Scientist: Which surface of the target does this binder cover?

Colleague: It covers a helix and a neighbouring strand of PurS, a subunit of phosphoribosylformylglycinamidine synthase from Clostridia. The structures and outcomes here all come from prediction and may not match real binding.

Scientist: The target sequence is: MFEARIYISLKKGILDLEGKTVKHGLKSLGYDQVEDVKTGKYLVLTLSTADRSAAEQAVEEMCEKLLVNKVMEEYTFELREVEE

The starting binder, a nanobody, is: QVQLVESGGGSVQAGGSLRLSCAASGNVLSIVTLGWFRQAPGKEREGVAALRVSNGNTYYADSVKGRFTVSLDNAKNTVYLQMNSLKPEDTALYYCAASVIYRPSLEPDESLVSYWGQGTQVTVSA

Modelled complex:
């Protein structure tokens, strides 16, 4: 069994409106040292496959087909074997 | 933890060949990408070649394309860099690198390297 930890962020050059709003809020609270805020998505999947290469391919396909907006976003992931 | 041990560095005249080896041990099943970086004196470390463990896909920097070949022996957990038609500009300390982080691009990104080897010196004299 595998756990996949997927990190999804906006591509370079895409405006992060949520990040901009958070930065503004932090500056309003007195945190003027904040230079940038970036936001993203974090997904944790549990996969019943026993083959690491098959798990890697499956997660890549899920990202390409559903989990990631390939126009605006980019991703990385890590696989960890989980066992009881 | 993954340990990487390079070998095969040395001195050679321009036009010659060398083959670098990097043996991986430890949690090798976690490795997604194996590759090679190099650093010439006074220069920034740069990516040279990379290989995706799961499918064998490769990447080469433009400066070495057609001259260098990266390959993997899965049975030995050893990645190789065959360097042909060597030039003085190839003189550098060569590092084996491994990443456990999947990304679609194979272009080496030093900030995402999980494990480094100790480096092996390659010297190409004119």

Numbering runs straight along each chain, with no antibody scheme, and the best design so far is the parent. Do L29->I in the binder's CDR1 loop and P104->I in CDR3 make it stickier?

Colleague: No, it is predicted to be less sticky. In the parent, L29 forms a backbone hydrogen bond to the target's R52, and P104 rests against the target's Y75. The variant has no reliable placement on the target, and either swap could be responsible.

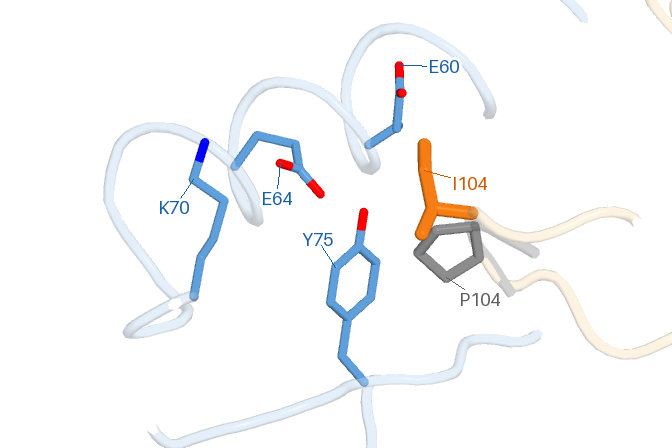
P104->I near target E60, E64, K70 and Y75, with the old side chain gray, the new one orange and target residues blue. Here and below, any dashes link polar atoms that lie close in one sampled model; the discussion ignores those that don't recur across predictions.

Scientist: Is binding worse or better with Y102->F and P104->E, both in CDR3?

Colleague: Worse, by prediction. Y102 lies against the target's E56, E60, Y75 and F77, and its backbone hydrogen-bonds to that of F77. With its hydroxyl gone and a charge replacing the proline, the docking becomes uncertain.

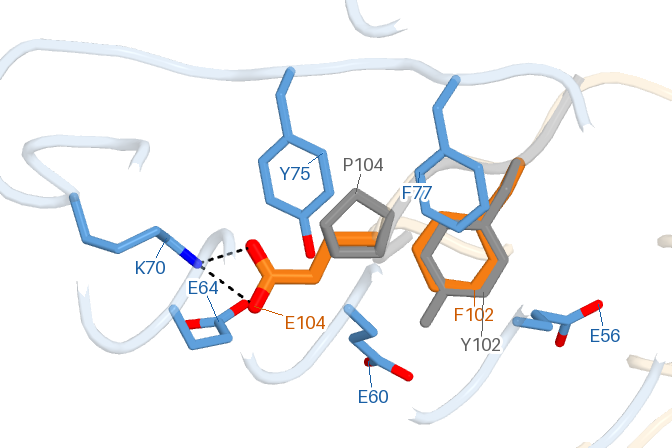
Y102->F and P104->E with target E56, E60, E64, K70, Y75 and F77.

Scientist: After Y102->F alone, does the nanobody bind more or less avidly?

Colleague: More avidly, the model suggests, so this becomes the parent. F102 keeps the same neighbours and backbone bond. The contacts don't explain the gain, though a ring without a hydroxyl may be easier to bury. This also points to P104->E as the trouble in the previous pair.

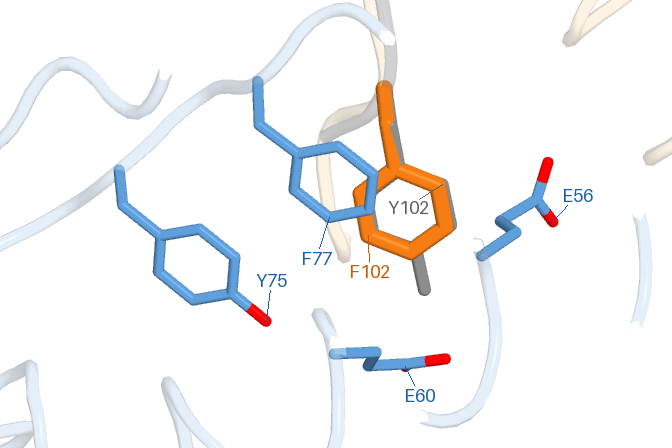
Y102->F with target E56, E60, Y75 and F77.

Scientist: Does the variant with I101->S and P104->F outperform the parent?

Colleague: No, it is expected to underperform badly. I101 in CDR3 sits against T76 and E78 on the target's strand, and serine offers much less surface there. The proline beside the target's Y75 goes too, so I can't divide the blame. No convincing complex emerges.

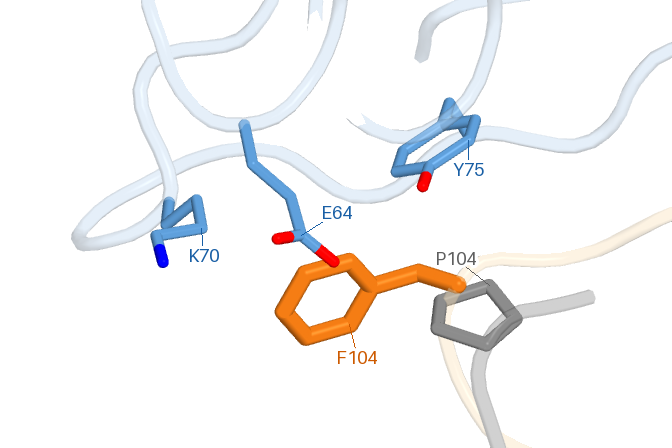
P104->F near target E64, K70 and Y75.

Scientist: Can you tell me whether P104->W by itself damages the interface?

Colleague: Yes, predicted binding suffers greatly, and the binder has no settled position. Proline restricts the backbone, so I infer that it shapes CDR3 as well as touching the target's Y75. That would fit the poorer results with isoleucine, glutamate and phenylalanine here.

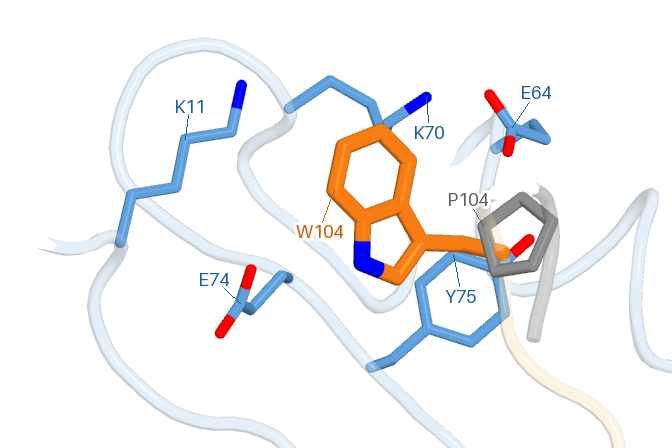
P104->W near target K11, E64, K70, E74 and Y75.

Scientist: Does R52->K, in the binder's own CDR2, make it stickier?

Colleague: No, far less sticky in the prediction. This arginine only grazes the target's E56, and lysine keeps the charge, yet the model can no longer place the binder confidently. So faint a contact doesn't explain that. Arginine's broad, hydrogen-bonding tip may support the binder's loops.

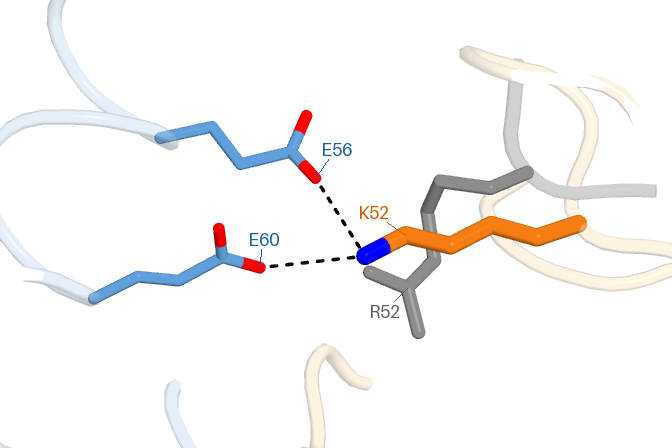
Binder R52->K near target E56 and E60.

Scientist: Is binding worse or better with S54->A in CDR2 and F102->S?

Colleague: Much worse, as computed. Alanine can't make S54's hydrogen bond to the target's E56, and serine can't fill the space of the F102 ring between helix and strand. Either loss could explain why no dependable binding arrangement remains.

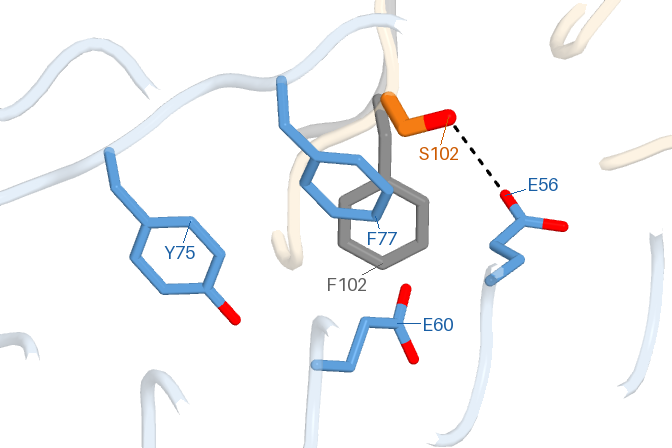
F102->S with target E56, E60, Y75 and F77.

Scientist: After L29->V and F102->L, does it bind more or less avidly?

Colleague: Far less avidly, the model suggests, with no clear docking. Valine could in principle keep the backbone bond to the target's R52. Leucine is hydrophobic but lacks the flat face that F102 brings to the target's Y75 and F77. Shape may matter there, though neither swap is isolated.

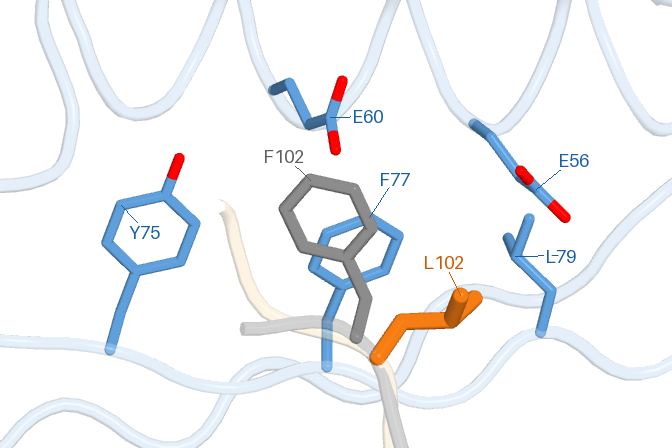
F102->L with target E56, E60, Y75, F77 and L79.

Scientist: Does the variant with V32->F in CDR1 and N57->K in CDR2 outperform the parent?

Colleague: Yes, it is predicted to outperform, and both swaps carry forward. V32 hardly reaches the target's E56, whereas F32 nestles against E56, F77 and L79, apparently filling a partly hydrophobic gap. Neither asparagine nor lysine at 57 holds a lasting contact, but added positive charge could suit this acidic surface, so the credit stays with the pair.

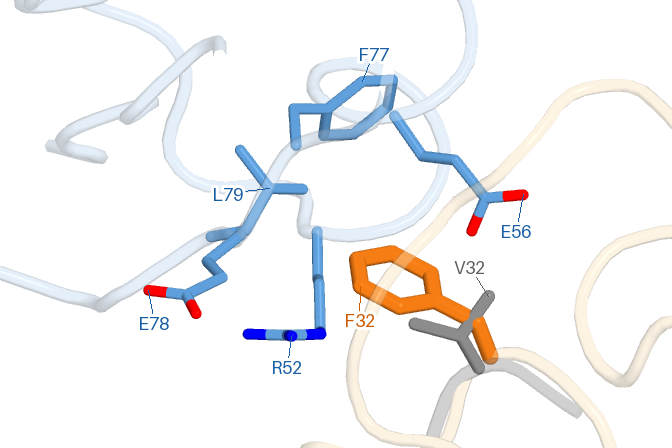
V32->F with target R52, E56, F77, E78 and L79.

Scientist: Can you tell me whether L29->Y damages the interface?

Colleague: No, predicted binding holds about level, and the parent keeps L29. Tyrosine makes the same hydrogen bond to the target's R52. That bond uses the binder's backbone, which may be why this larger side chain changes little.

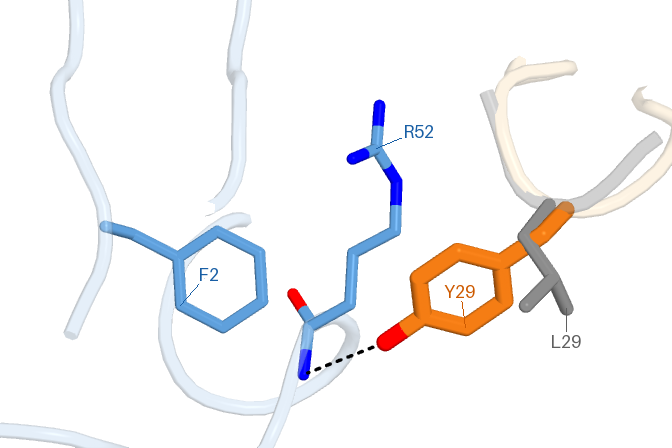
L29->Y near target F2 and R52.

Scientist: Does R103->G in CDR3 make the binder stickier?

Colleague: No, it is expected to be far less sticky. R103 only brushes the target's Y75 and T76, and glycine still brushes Y75, so the contacts hardly account for the drop. Glycine may loosen the loop between F102 and P104, or the positive charge may be missed.

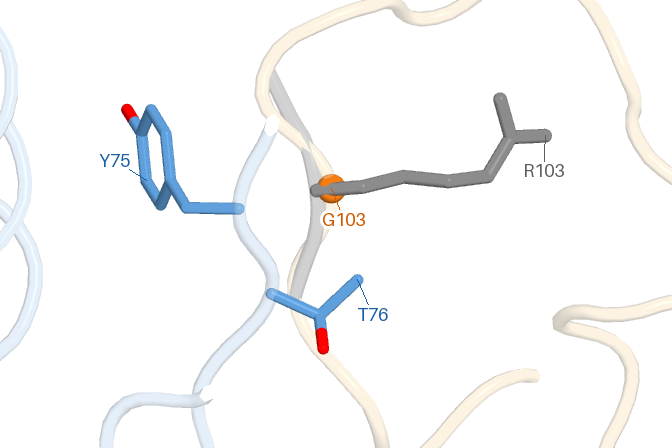
R103->G near target Y75 and T76.

Scientist: Is binding worse or better with F32->Q?

Colleague: Much worse in the model, which finds no trustworthy complex. The ring against the target's E56, F77 and L79 gives way to a flexible, polar amide. Since even little valine allows docking, polarity beside F77 and L79 may matter as well as lost bulk.

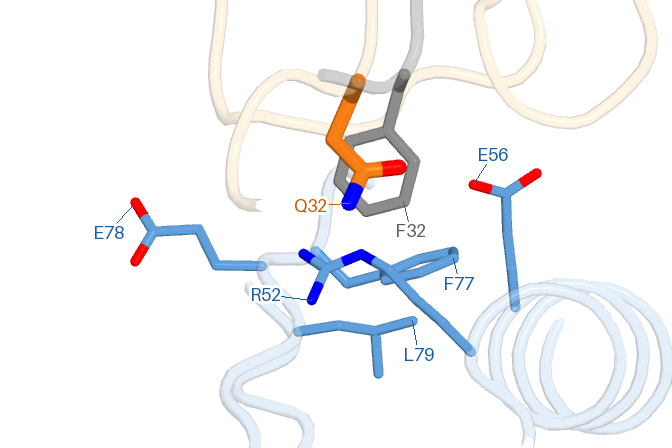
F32->Q with target R52, E56, F77, E78 and L79.

Scientist: After F32->Y and F102->W, does it bind more or less avidly?

Colleague: Less avidly, by prediction, though it still docks. Y32 stays against the target's E56 and gains hydrogen bonds to its R52 and L79 backbone, but no longer packs with F77 and L79. W102 keeps the old contacts and adds a hydrogen bond to E56. New bonds may not repay lost packing and the cost of taking polar groups out of water, but the two swaps can't be separated.

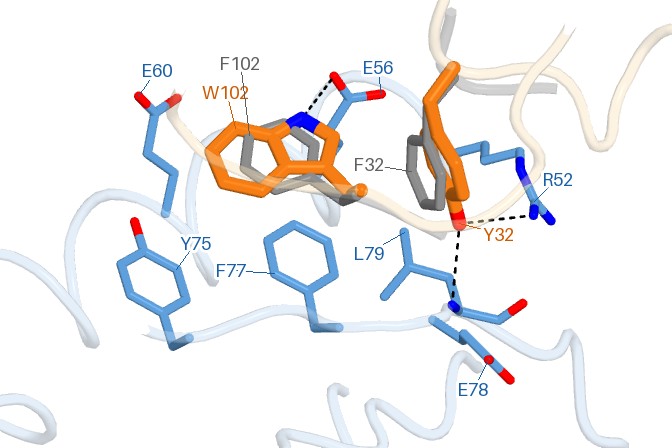
F32->Y and F102->W with target R52, E56, E60, Y75, F77, E78 and L79.

Scientist: Does the variant with F102->L and P104->L outperform the parent?

Colleague: No, it is computed to fall far short, and its placement is doubtful. Both residues touching the target's Y75 change at once. Leucine supplies neither an aromatic face nor proline's rigidity, and either could be missed.

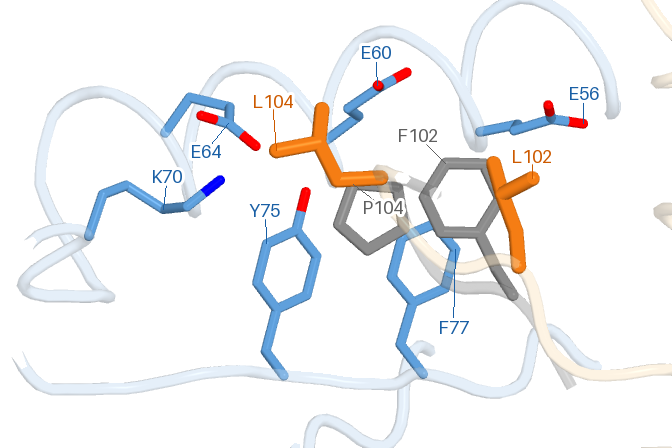
F102->L and P104->L laid onto the parent's pose, with target E56, E60, E64, K70, Y75 and F77.

Scientist: Can you tell me whether S54->K with F102->M damages the interface?

Colleague: Yes, predicted binding suffers severely. Lysine might pair with the target's E56 in place of serine's hydrogen bond, but there is no credible docking in which to check. Flexible methionine may be a poor substitute for the ring at 102, so this says little about lysine alone.

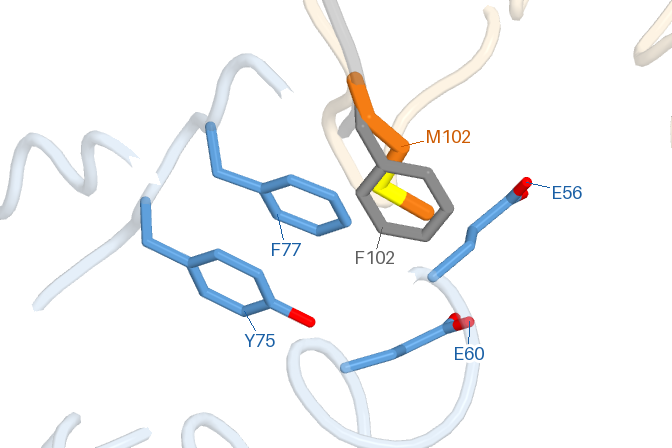
F102->M with target E56, E60, Y75 and F77.

Scientist: Do F32->W and F102->Q make the binder stickier?

Colleague: No, far less sticky, the model suggests, and it no longer settles on the target. Both phenylalanines that meet the target's F77 are replaced. Tryptophan may crowd one site, or glutamine may leave the other poorly packed.

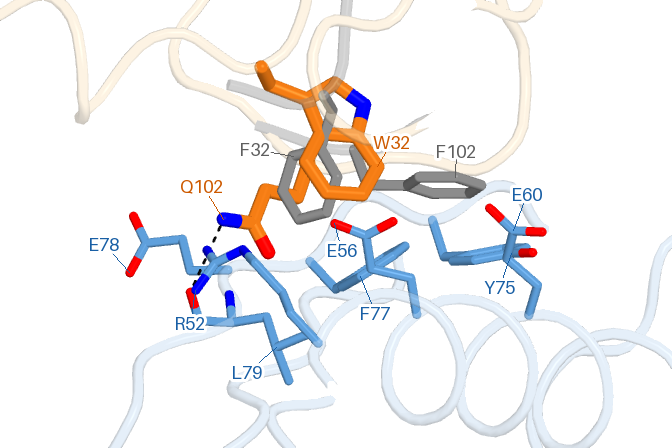
F32->W and F102->Q with target R52, E56, E60, Y75, F77, E78 and L79.

Scientist: Is binding worse or better with S30->T in CDR1 and S54->R?

Colleague: Better, by prediction, and both are kept. S30 scarcely meets the target's R52, while T30, with an extra methyl, packs against it. In place of serine's hydrogen bond to E56, R54 lies along the target's S53, E56 and Q57 and forms salt bridges with E56 and E60. A long, positive side chain plausibly suits this acidic helix, though threonine may contribute too.

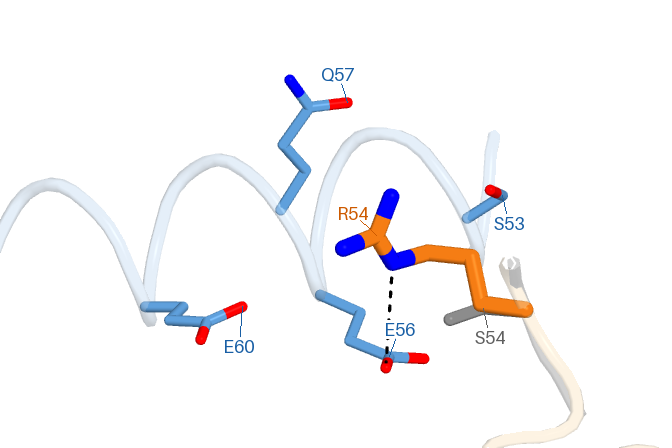
S54->R with target S53, E56, Q57 and E60.

Scientist: Which design comes out best overall?

Colleague: That one, carrying S30->T, V32->F, S54->R, N57->K and Y102->F. It has a confidently modelled interface and is predicted to bind far better than the starting nanobody.

Its sequence is: QVQLVESGGGSVQAGGSLRLSCAASGNVLTIFTLGWFRQAPGKEREGVAALRVRNGKTYYADSVKGRFTVSLDNAKNTVYLQMNSLKPEDTALYYCAASVIFRPSLEPDESLVSYWGQGTQVTVSA

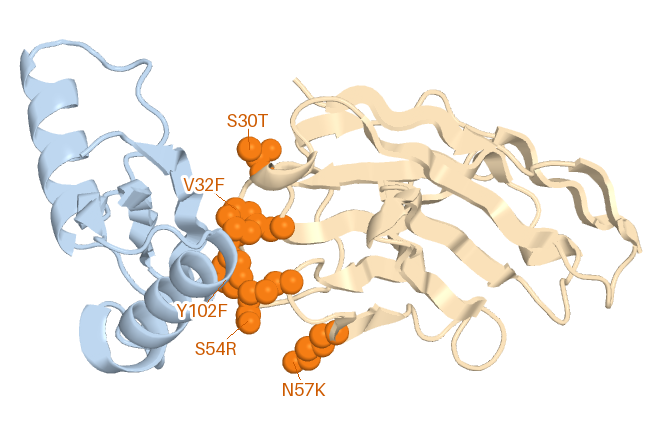
The final complex, with the target pale blue, the binder pale orange and side chains that differ from the start as orange spheres.

Scientist: So what does this target want from a binder?

Colleague: The predictions favor phenylalanine at binder position 102, bridging helix and strand with a backbone bond to the target's F77, and another at 32 against the target's F77 and L79. They favor arginine at 54, facing the target's E56 and E60, together with threonine at 30 against its R52. Position 29 bonds through its backbone and accepts leucine or tyrosine. The best design also keeps I101 against the target's T76 and P104 against its Y75.

They argue against replacing P104, putting glutamine at 32, or making the swaps R52->K and R103->G in the binder, however slight those arginines' contacts look. Every variant with a non-aromatic residue at 102 fares badly too, though each carries a second swap. And extra hydrogen bonds around the two rings are no guarantee of better predicted binding.